The target was 6-phosphogluconolactonase from Amorphochlora amoebiformis, possibly a single domain of the protein. Its site was a stretch of β-sheet with adjoining loops, where largely nonpolar side chains lay beside a strand edge offering backbone hydrogen bonds. The binder was a four-stranded miniprotein of 73 residues. All structures and all shifts in binding described here came from computation, and none was checked by experiment.

Target sequence: MPGAGPRHLCMHPKMNIAYVVNELDSSVSVIPLDNHGHPKNTTQVVGSLPNGFQAESTTAEILFHPSGSFVYVSNRVVGGEGIISCFKVDKQTGRLQAQSYHGSGGVCPRAMEMFADGRIMVVLNQDSDSIVSLFVDGSDGSLKTTGFKACCPSPVAAVSLN

Starting binder: RRSVRRRLISESESSERVGGRLRYFATEEFELTLRDGRRIRRDLLEIVAERDPDDRRSVVRFREREVGEEDER

Here is the predicted structure of the unmutated complex.
Amino acid sequence: MPGAGPRHLCMHPKMNIAYVVNELDSSVSVIPLDNHGHPKNTTQVVGSLPNGFQAESTTAEILFHPSGSFVYVSNRVVGGEGIISCFKVDKQTGRLQAQSYHGSGGVCPRAMEMFADGRIMVVLNQDSDSIVSLFVDGSDGSLKTTGFKACCPSPVAAVSLN
Amino acid sequence: RRSVRRRLISESESSERVGGRLRYFATEEFELTLRDGRRIRRDLLEIVAERDPDDRRSVVRFREREVGEEDER
């Protein structure tokens, strides 16, 4: 939605499980749903960033890789480059395991979106007025800059027209 | 499995005023090598951002389309 806040919820592509960002706690909750779409008990809460991370930060958006194998969250870091966290998704349980952490390519990564069947991620860095793209490695979920960067004043929301 | 030979081929940027709104255009073209057929796919990502003069924040719209596919030589 244009003007809406960051996407704090996404669904596992195959399992009846919701993944919810706790913005101020910088964590993700894994919440199975019943057959009527109502939440059951939370099965896992994981920190968005490594244990011991010291800089003040808030988690913004959550994004599932279309393969179902990875989940990404963007982190707004006070005084620095944003961080995108990659979690591996357990194939049988939907639980998350921290996999890797990547620079967002800018400051305040408020939004992310997947393209090219999960081969390209685009990141909207609000406070650096930039949009960058990253190659996504389908085998381990790692991210690498494409070298693309567009200037865009305060980008806050991504809308696919496809 | 599929492998991606990831390469940025081209990019462009521009801006213009349309109906009192600022528009920013950028395009990004990717070359992706698909492992299963050794085919090269080219995708174009069109990026249009618009900002109301009274609002600092931009909403960014994306359109992706395949613009070419061929066997790897």

In the starting model, the binder's fourth strand paired with the target's backbone through S58, V60 and F62. Its other strands lay over the target's R119, I120, F135, F148 and P153. Each step made one replacement in the template, meaning the best design up to that point, and was judged against it.

The first step, R51M, looked like an improvement in predicted binding. The arginine, on the binder's third strand, had rested against the target's P153, and methionine did the same. A proline ring offers a nonpolar surface and no countercharge, so a flexible, uncharged neighbor may have suited it better. M51 entered the template.

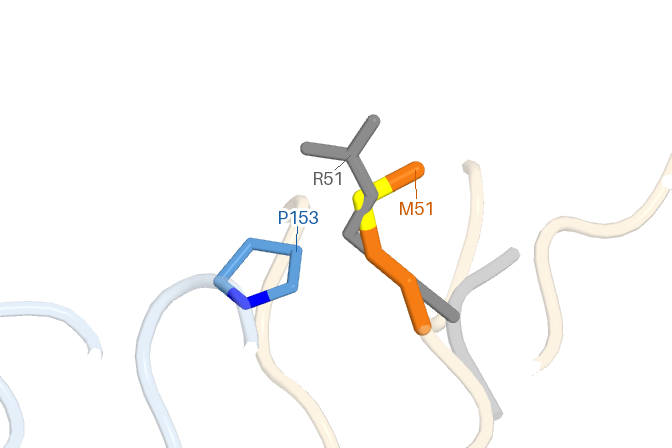
R51M beside the target's P153, with the old side chain in gray, the new one in orange and target residues in blue. Here and below, any dashes link polar atoms that lie close in one sampled model; the discussion ignores those that don't recur across predictions.

Grafting E28Y onto this template greatly loosened its predicted grip. The glutamate, on the second strand, had formed a hydrogen bond with the target's S133 and lain against F148. With tyrosine the binder could not be placed reliably, so there were no new contacts to interpret. E28 stayed.

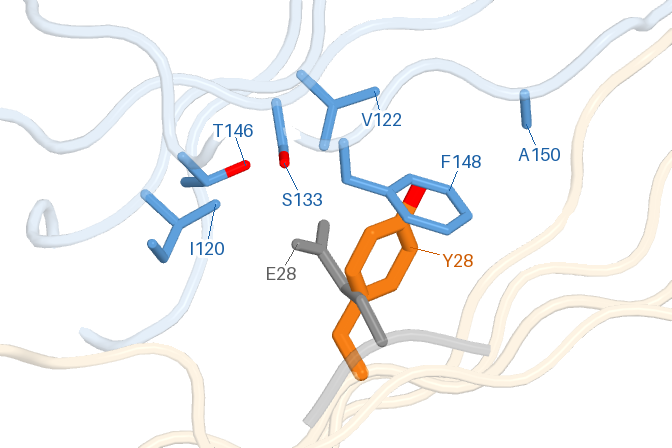
E28Y among the target's S133, T146, F148 and A150.

R6M was predicted to make the binder much more potent. On the first strand, arginine had touched the target's F135 and hydrogen-bonded to the backbone of V136. Methionine gave up that bond but kept F135 and added A116, R119 and I120, while the binder's L8 reached the target's T146. Broader nonpolar contact, and one less positive charge near R119, probably outweighed the lost bond. M6 was carried forward.

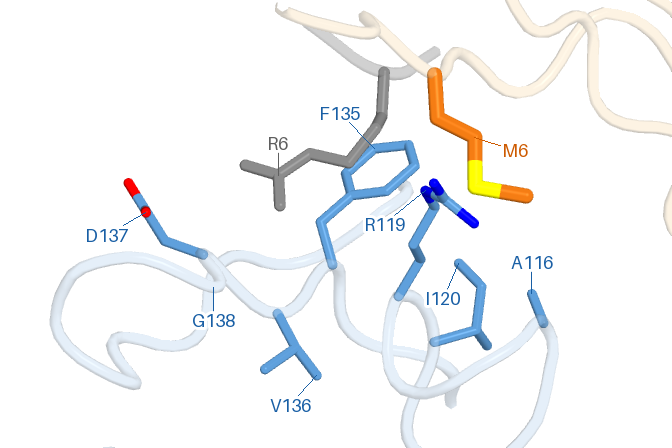
R6M with the target's A116, R119, I120, F135 and V136.

The Y24F variant's computed binding paralleled that of the template. Tyrosine on the second strand had met the target's C152 and P153; phenylalanine retained only P153, and the binder's A49 also lost C152. Neither the hydroxyl nor those C152 contacts appeared to count for much here. The template was unchanged.

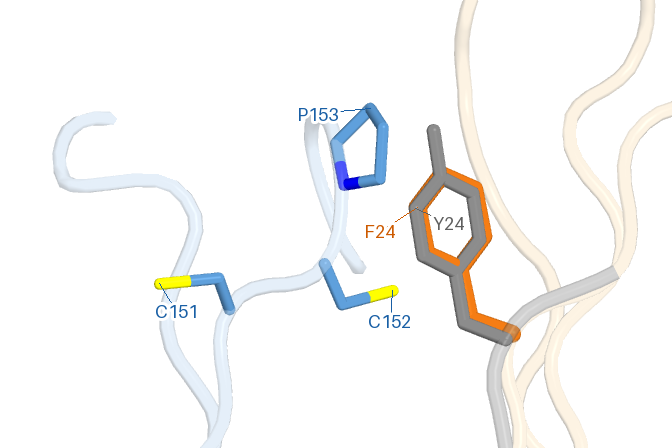
Y24F near the target's C151, C152 and P153.

For R57H, predicted binding held steady. The fourth-strand arginine had lain against the target's V156, close to the like charge of R110. Histidine kept V156, removed that pairing of charges and formed a hydrogen bond with S154. These seemingly favorable changes brought no clear benefit, and R57 remained.

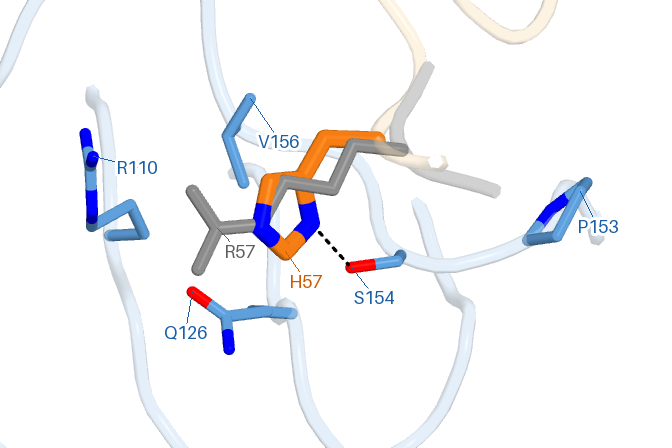
R57H with the target's R110, S154 and V156.

The R56H variant offered neither gain nor loss in modelled binding. Both side chains only grazed the target's P153 and S154, so presumably there was little interaction to alter. It was not adopted.

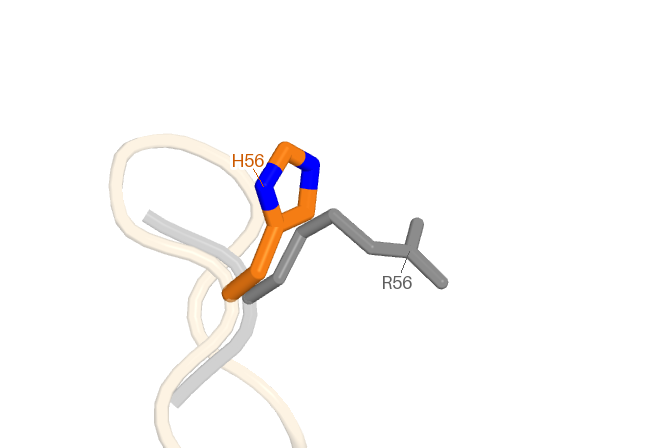
R56H, with no target residue near enough to be drawn.

The F62I mutant looked like a wash in the predictions. Phenylalanine had sat against the target's F115, V122 and A158, while its backbone bonded to V159 and L161. The smaller isoleucine preserved all of this except A158. Elsewhere, contact with the target's T146 passed from the binder's L8 to F30. A branched hydrophobic residue apparently sufficed in this template, but F62 was retained.

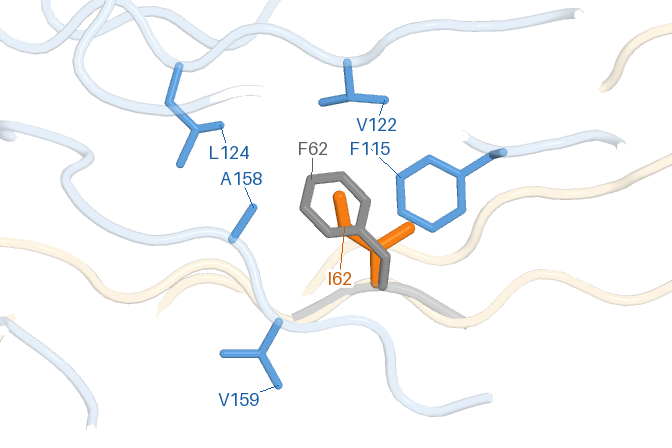
F62I against the target's F115, V122 and A158.

Introducing E28K weakened the template's predicted hold severely. No dependable binding arrangement emerged to replace the one in which glutamate met the target's S133 and F148. Lysine reversed the charge and could not accept a hydrogen bond from serine, either of which may have mattered. It was discarded.

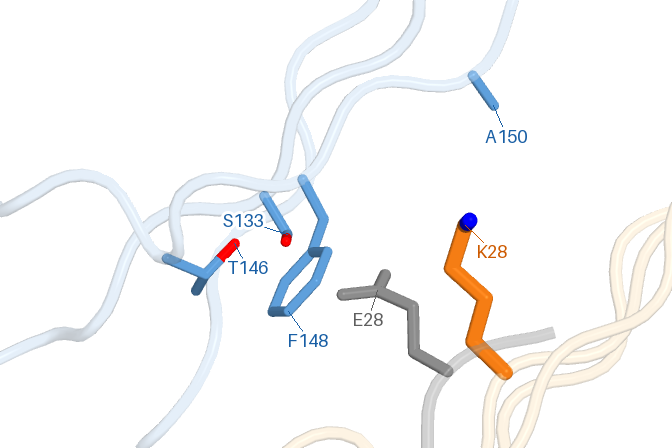
E28K near the target's S133, F148 and A150.

E11L was expected to leave the binder far less potent. Leucine touched the target's F148 just as the first-strand glutamate had, but its surroundings changed. The binder's L8 lost F148, E13 lost its hydrogen bond to the backbone of C151, and Y24 traded C152 for A150, while F30 gained T146. A greasier side chain beside an aromatic ring seems to have been a poor exchange for disturbing the strand's other contacts. E11 stayed.

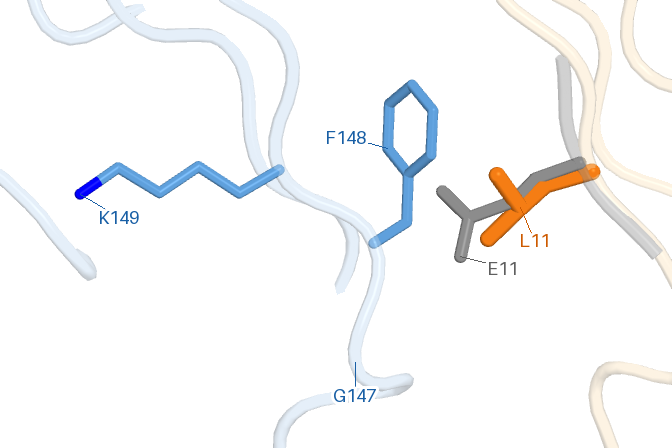
E11L beside the target's G147, F148 and K149.

The E28Y variant, tried again on a template that now carried M6, outperformed it in predicted binding. Tyrosine surrendered the hydrogen bond to the target's S133 but spanned F148 and A150, a surface suited to an aromatic ring. The first strand's contacts also changed. The binder's M6 left R119 and F135 and L8 left T146, while V4 met R119, S3 bonded to it through the backbone, and R2 came near its like charge. Since only R6M distinguished this variant from the earlier E28Y design, the value of tyrosine evidently depended on position 6. Y28 joined the template.

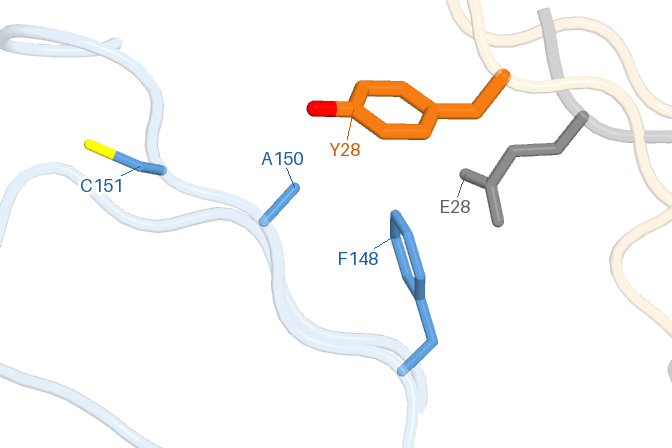
E28Y with the target's F148, A150 and C151, the old binder being overlaid on the new pose.

With G68A, computed binding was essentially unchanged. Neither residue, far along the fourth strand, made lasting contact with the target, leaving the added methyl group no obvious partner. The template kept glycine.

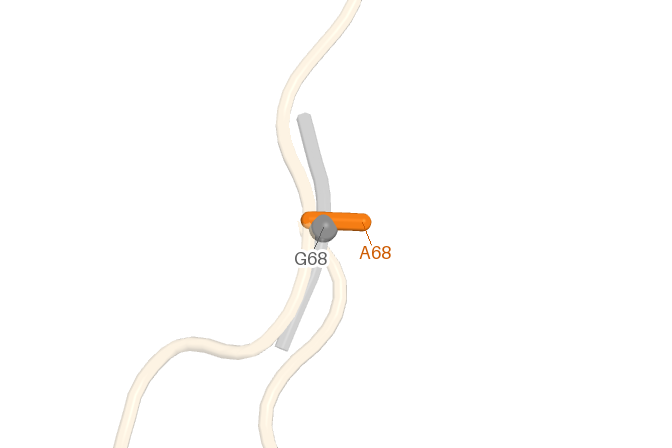
G68A, with no target residue within drawing distance.

The F62A variant was dropped, being predicted to bind far worse. Alanine removed the ring that had covered the target's F115, V122 and A158, and the complex could no longer be modelled with confidence. Alanine has the same backbone hydrogen-bonding groups, so the result suggested that strand pairing needed support from a substantial side chain here.

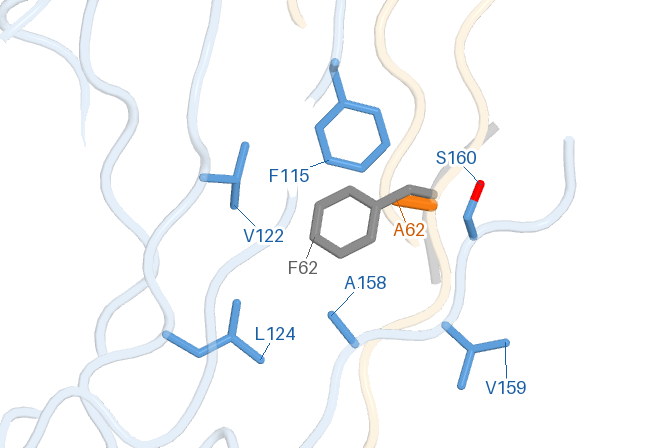
F62A facing the target's F115, V122, L124 and A158.

The M51Y mutant looked like a large step backward in predicted affinity. Tyrosine still touched the target's P153, which the binder's Y24 now reached as well. On the first strand, however, S3 lost its backbone bond to R119, and V4 lost I120 and F135. The rigid ring may have seated the binder differently, at a cost to distant contacts. M51 was kept.

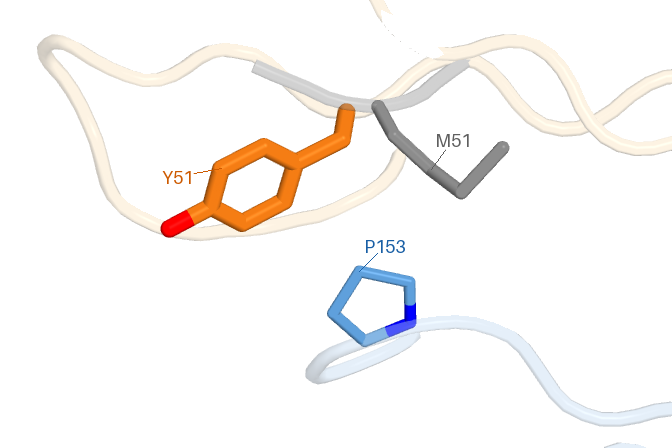
M51Y next to the target's P153.

Placing A26V in the template sharply loosened its modelled grip. The second-strand alanine had made no persistent contact, whereas valine reached the target's A150. The binder's M6, L8 and Y24 gained F135, F148 and P153, respectively, but V4 lost I120 and F135, and R2 moved away from R119. As with M51Y, added bulk coincided with V4 leaving its hydrophobic patch, which may have cost more than the new contacts returned. Alanine remained.

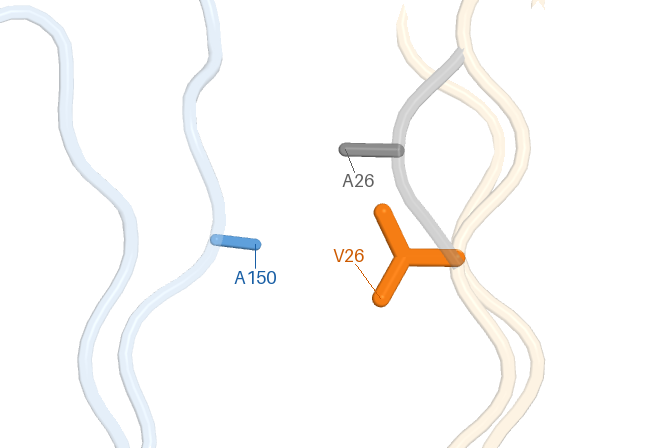
A26V at the target's A150, with the old binder superimposed on the new pose.

R63K was predicted to leave the binder about equally potent. The fourth-strand arginine had leaned on the target's L161, while lysine merely brushed L161 and N162, and the binder's F62 picked up E113. The charge was conserved, and the weakened L161 contact seemed to cost little. R63 stayed.

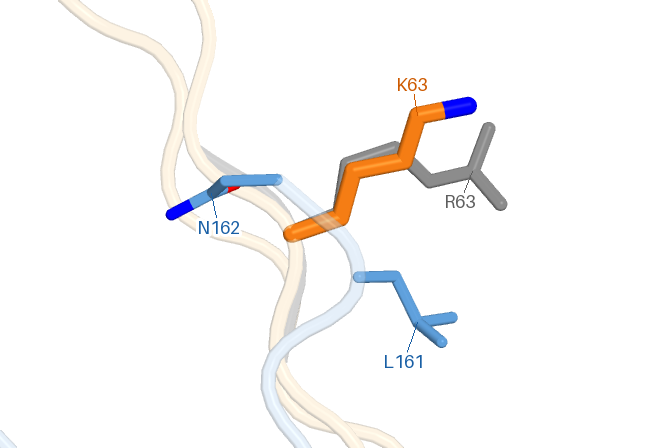
R63K alongside the target's L161 and N162.

The R57H variant, rebuilt on the template containing Y28, fell far short of it in computed binding. Both residues touched the target's V156. This time the arginine had no close approach to R110 to be relieved, and histidine formed no bond with S154. That removed its earlier apparent advantages, but the contacts did not explain so large a loss. It was rejected.

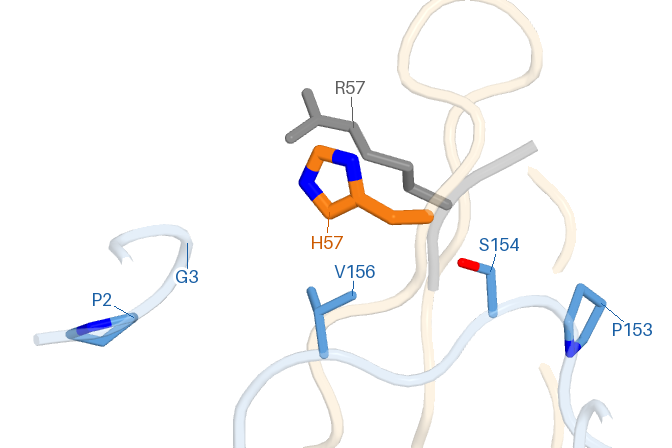
R57H among the target's P153, S154 and V156.

For F62I, also revisited with Y28 present, predicted binding was much lower. Isoleucine again kept the target's F115 and V122 and the backbone bonds, and again missed A158. Now, however, the binder's V4 also lost I120, M6 lost S133, and R2 withdrew from R119. The rearranged interface seemed to depend more on the full phenylalanine ring, which was retained.

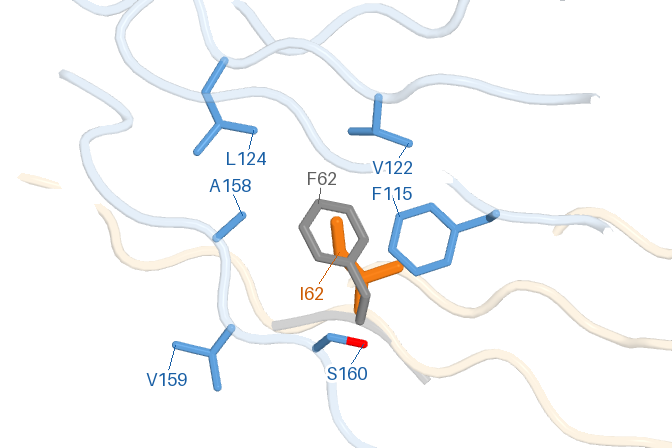
F62I with the target's F115, V122, L124 and A158.

The F62M variant was set aside as a weaker binder in the model, though the loss was more moderate. Methionine preserved the backbone bonds and contact with the target's F115, V122 and A158, and added E113, while the binder's I47 gained V122. Its length probably let it reach where isoleucine could not, but a flexible chain may have filled the space less well than a flat ring.

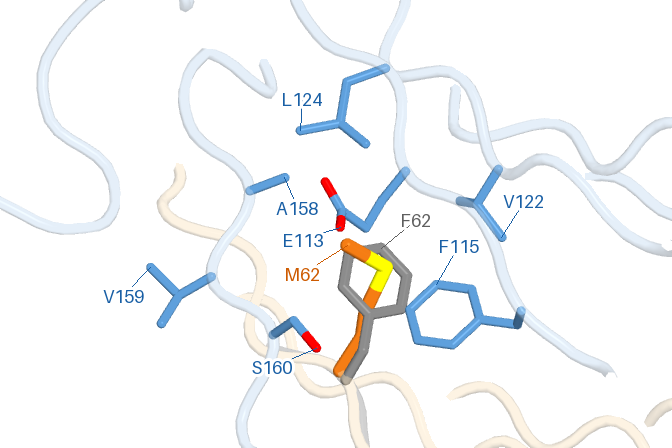
F62M near the target's E113, F115, V122 and A158.

The V60Y mutant looked like a major setback for predicted binding. Valine had nestled against the target's L124 and I131. Tyrosine kept I131 and the backbone bonds to A157 and V159, but left L124 for C152 and P155 and hydrogen-bonded to the backbone of P153. The binder shifted, separating its M6 from T146, Y28 from F148 and R57 from V156. The ring was probably too large for the valine's space, and V60 was kept.

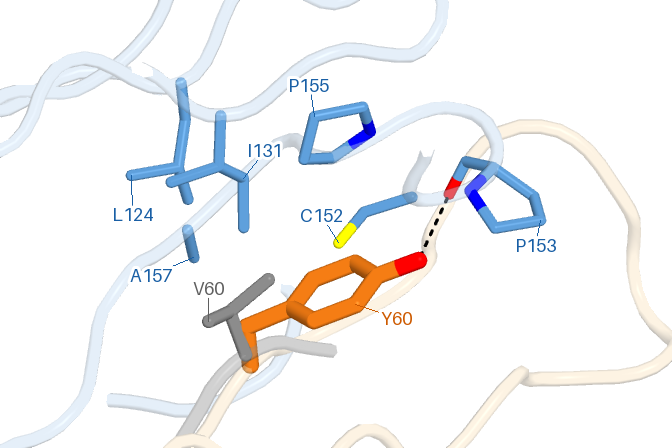
V60Y with the target's L124, I131, C152, P153 and P155.

The best design overall combined R6M, E28Y and R51M. It had a confidently modelled interface and was predicted to bind far better than the starting binder.

Final binder: RRSVRMRLISESESSERVGGRLRYFATYEFELTLRDGRRIRRDLLEIVAEMDPDDRRSVVRFREREVGEEDER

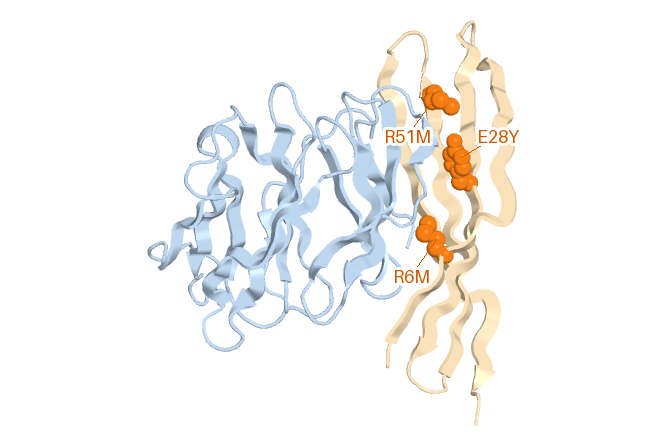
The whole final complex, with the target in pale blue, the binder in pale orange and side chains that differ from the start as orange spheres.

For this target, the predictions favored a binder strand paired with the backbone from P153 to L161 through S58, V60 and F62. Position 60 did better with a compact valine than a tyrosine against the target's L124 and I131, and position 62 did best with phenylalanine over F115, V122 and A158. Around this core, the models preferred methionine at binder position 6 near the target's I120, methionine at 51 against P153, and, once M6 was present, tyrosine at 28 across F148 and A150. The binder's V4 covered I120 and F135, and its D36 and R41 formed salt bridges with the target's R119 and D117, although none of these three positions was varied.

The predictions disfavored more bulk at binder positions 26 and 60, tyrosine at 51, lysine at 28, leucine at 11 and less bulk at 62; in the final setting, they also favored keeping R57. Modest changes at 24, 56, 63 and 68 made little computed difference. A new local contact was often accompanied by losses elsewhere, and a replacement's predicted worth could change with a single other residue in the template.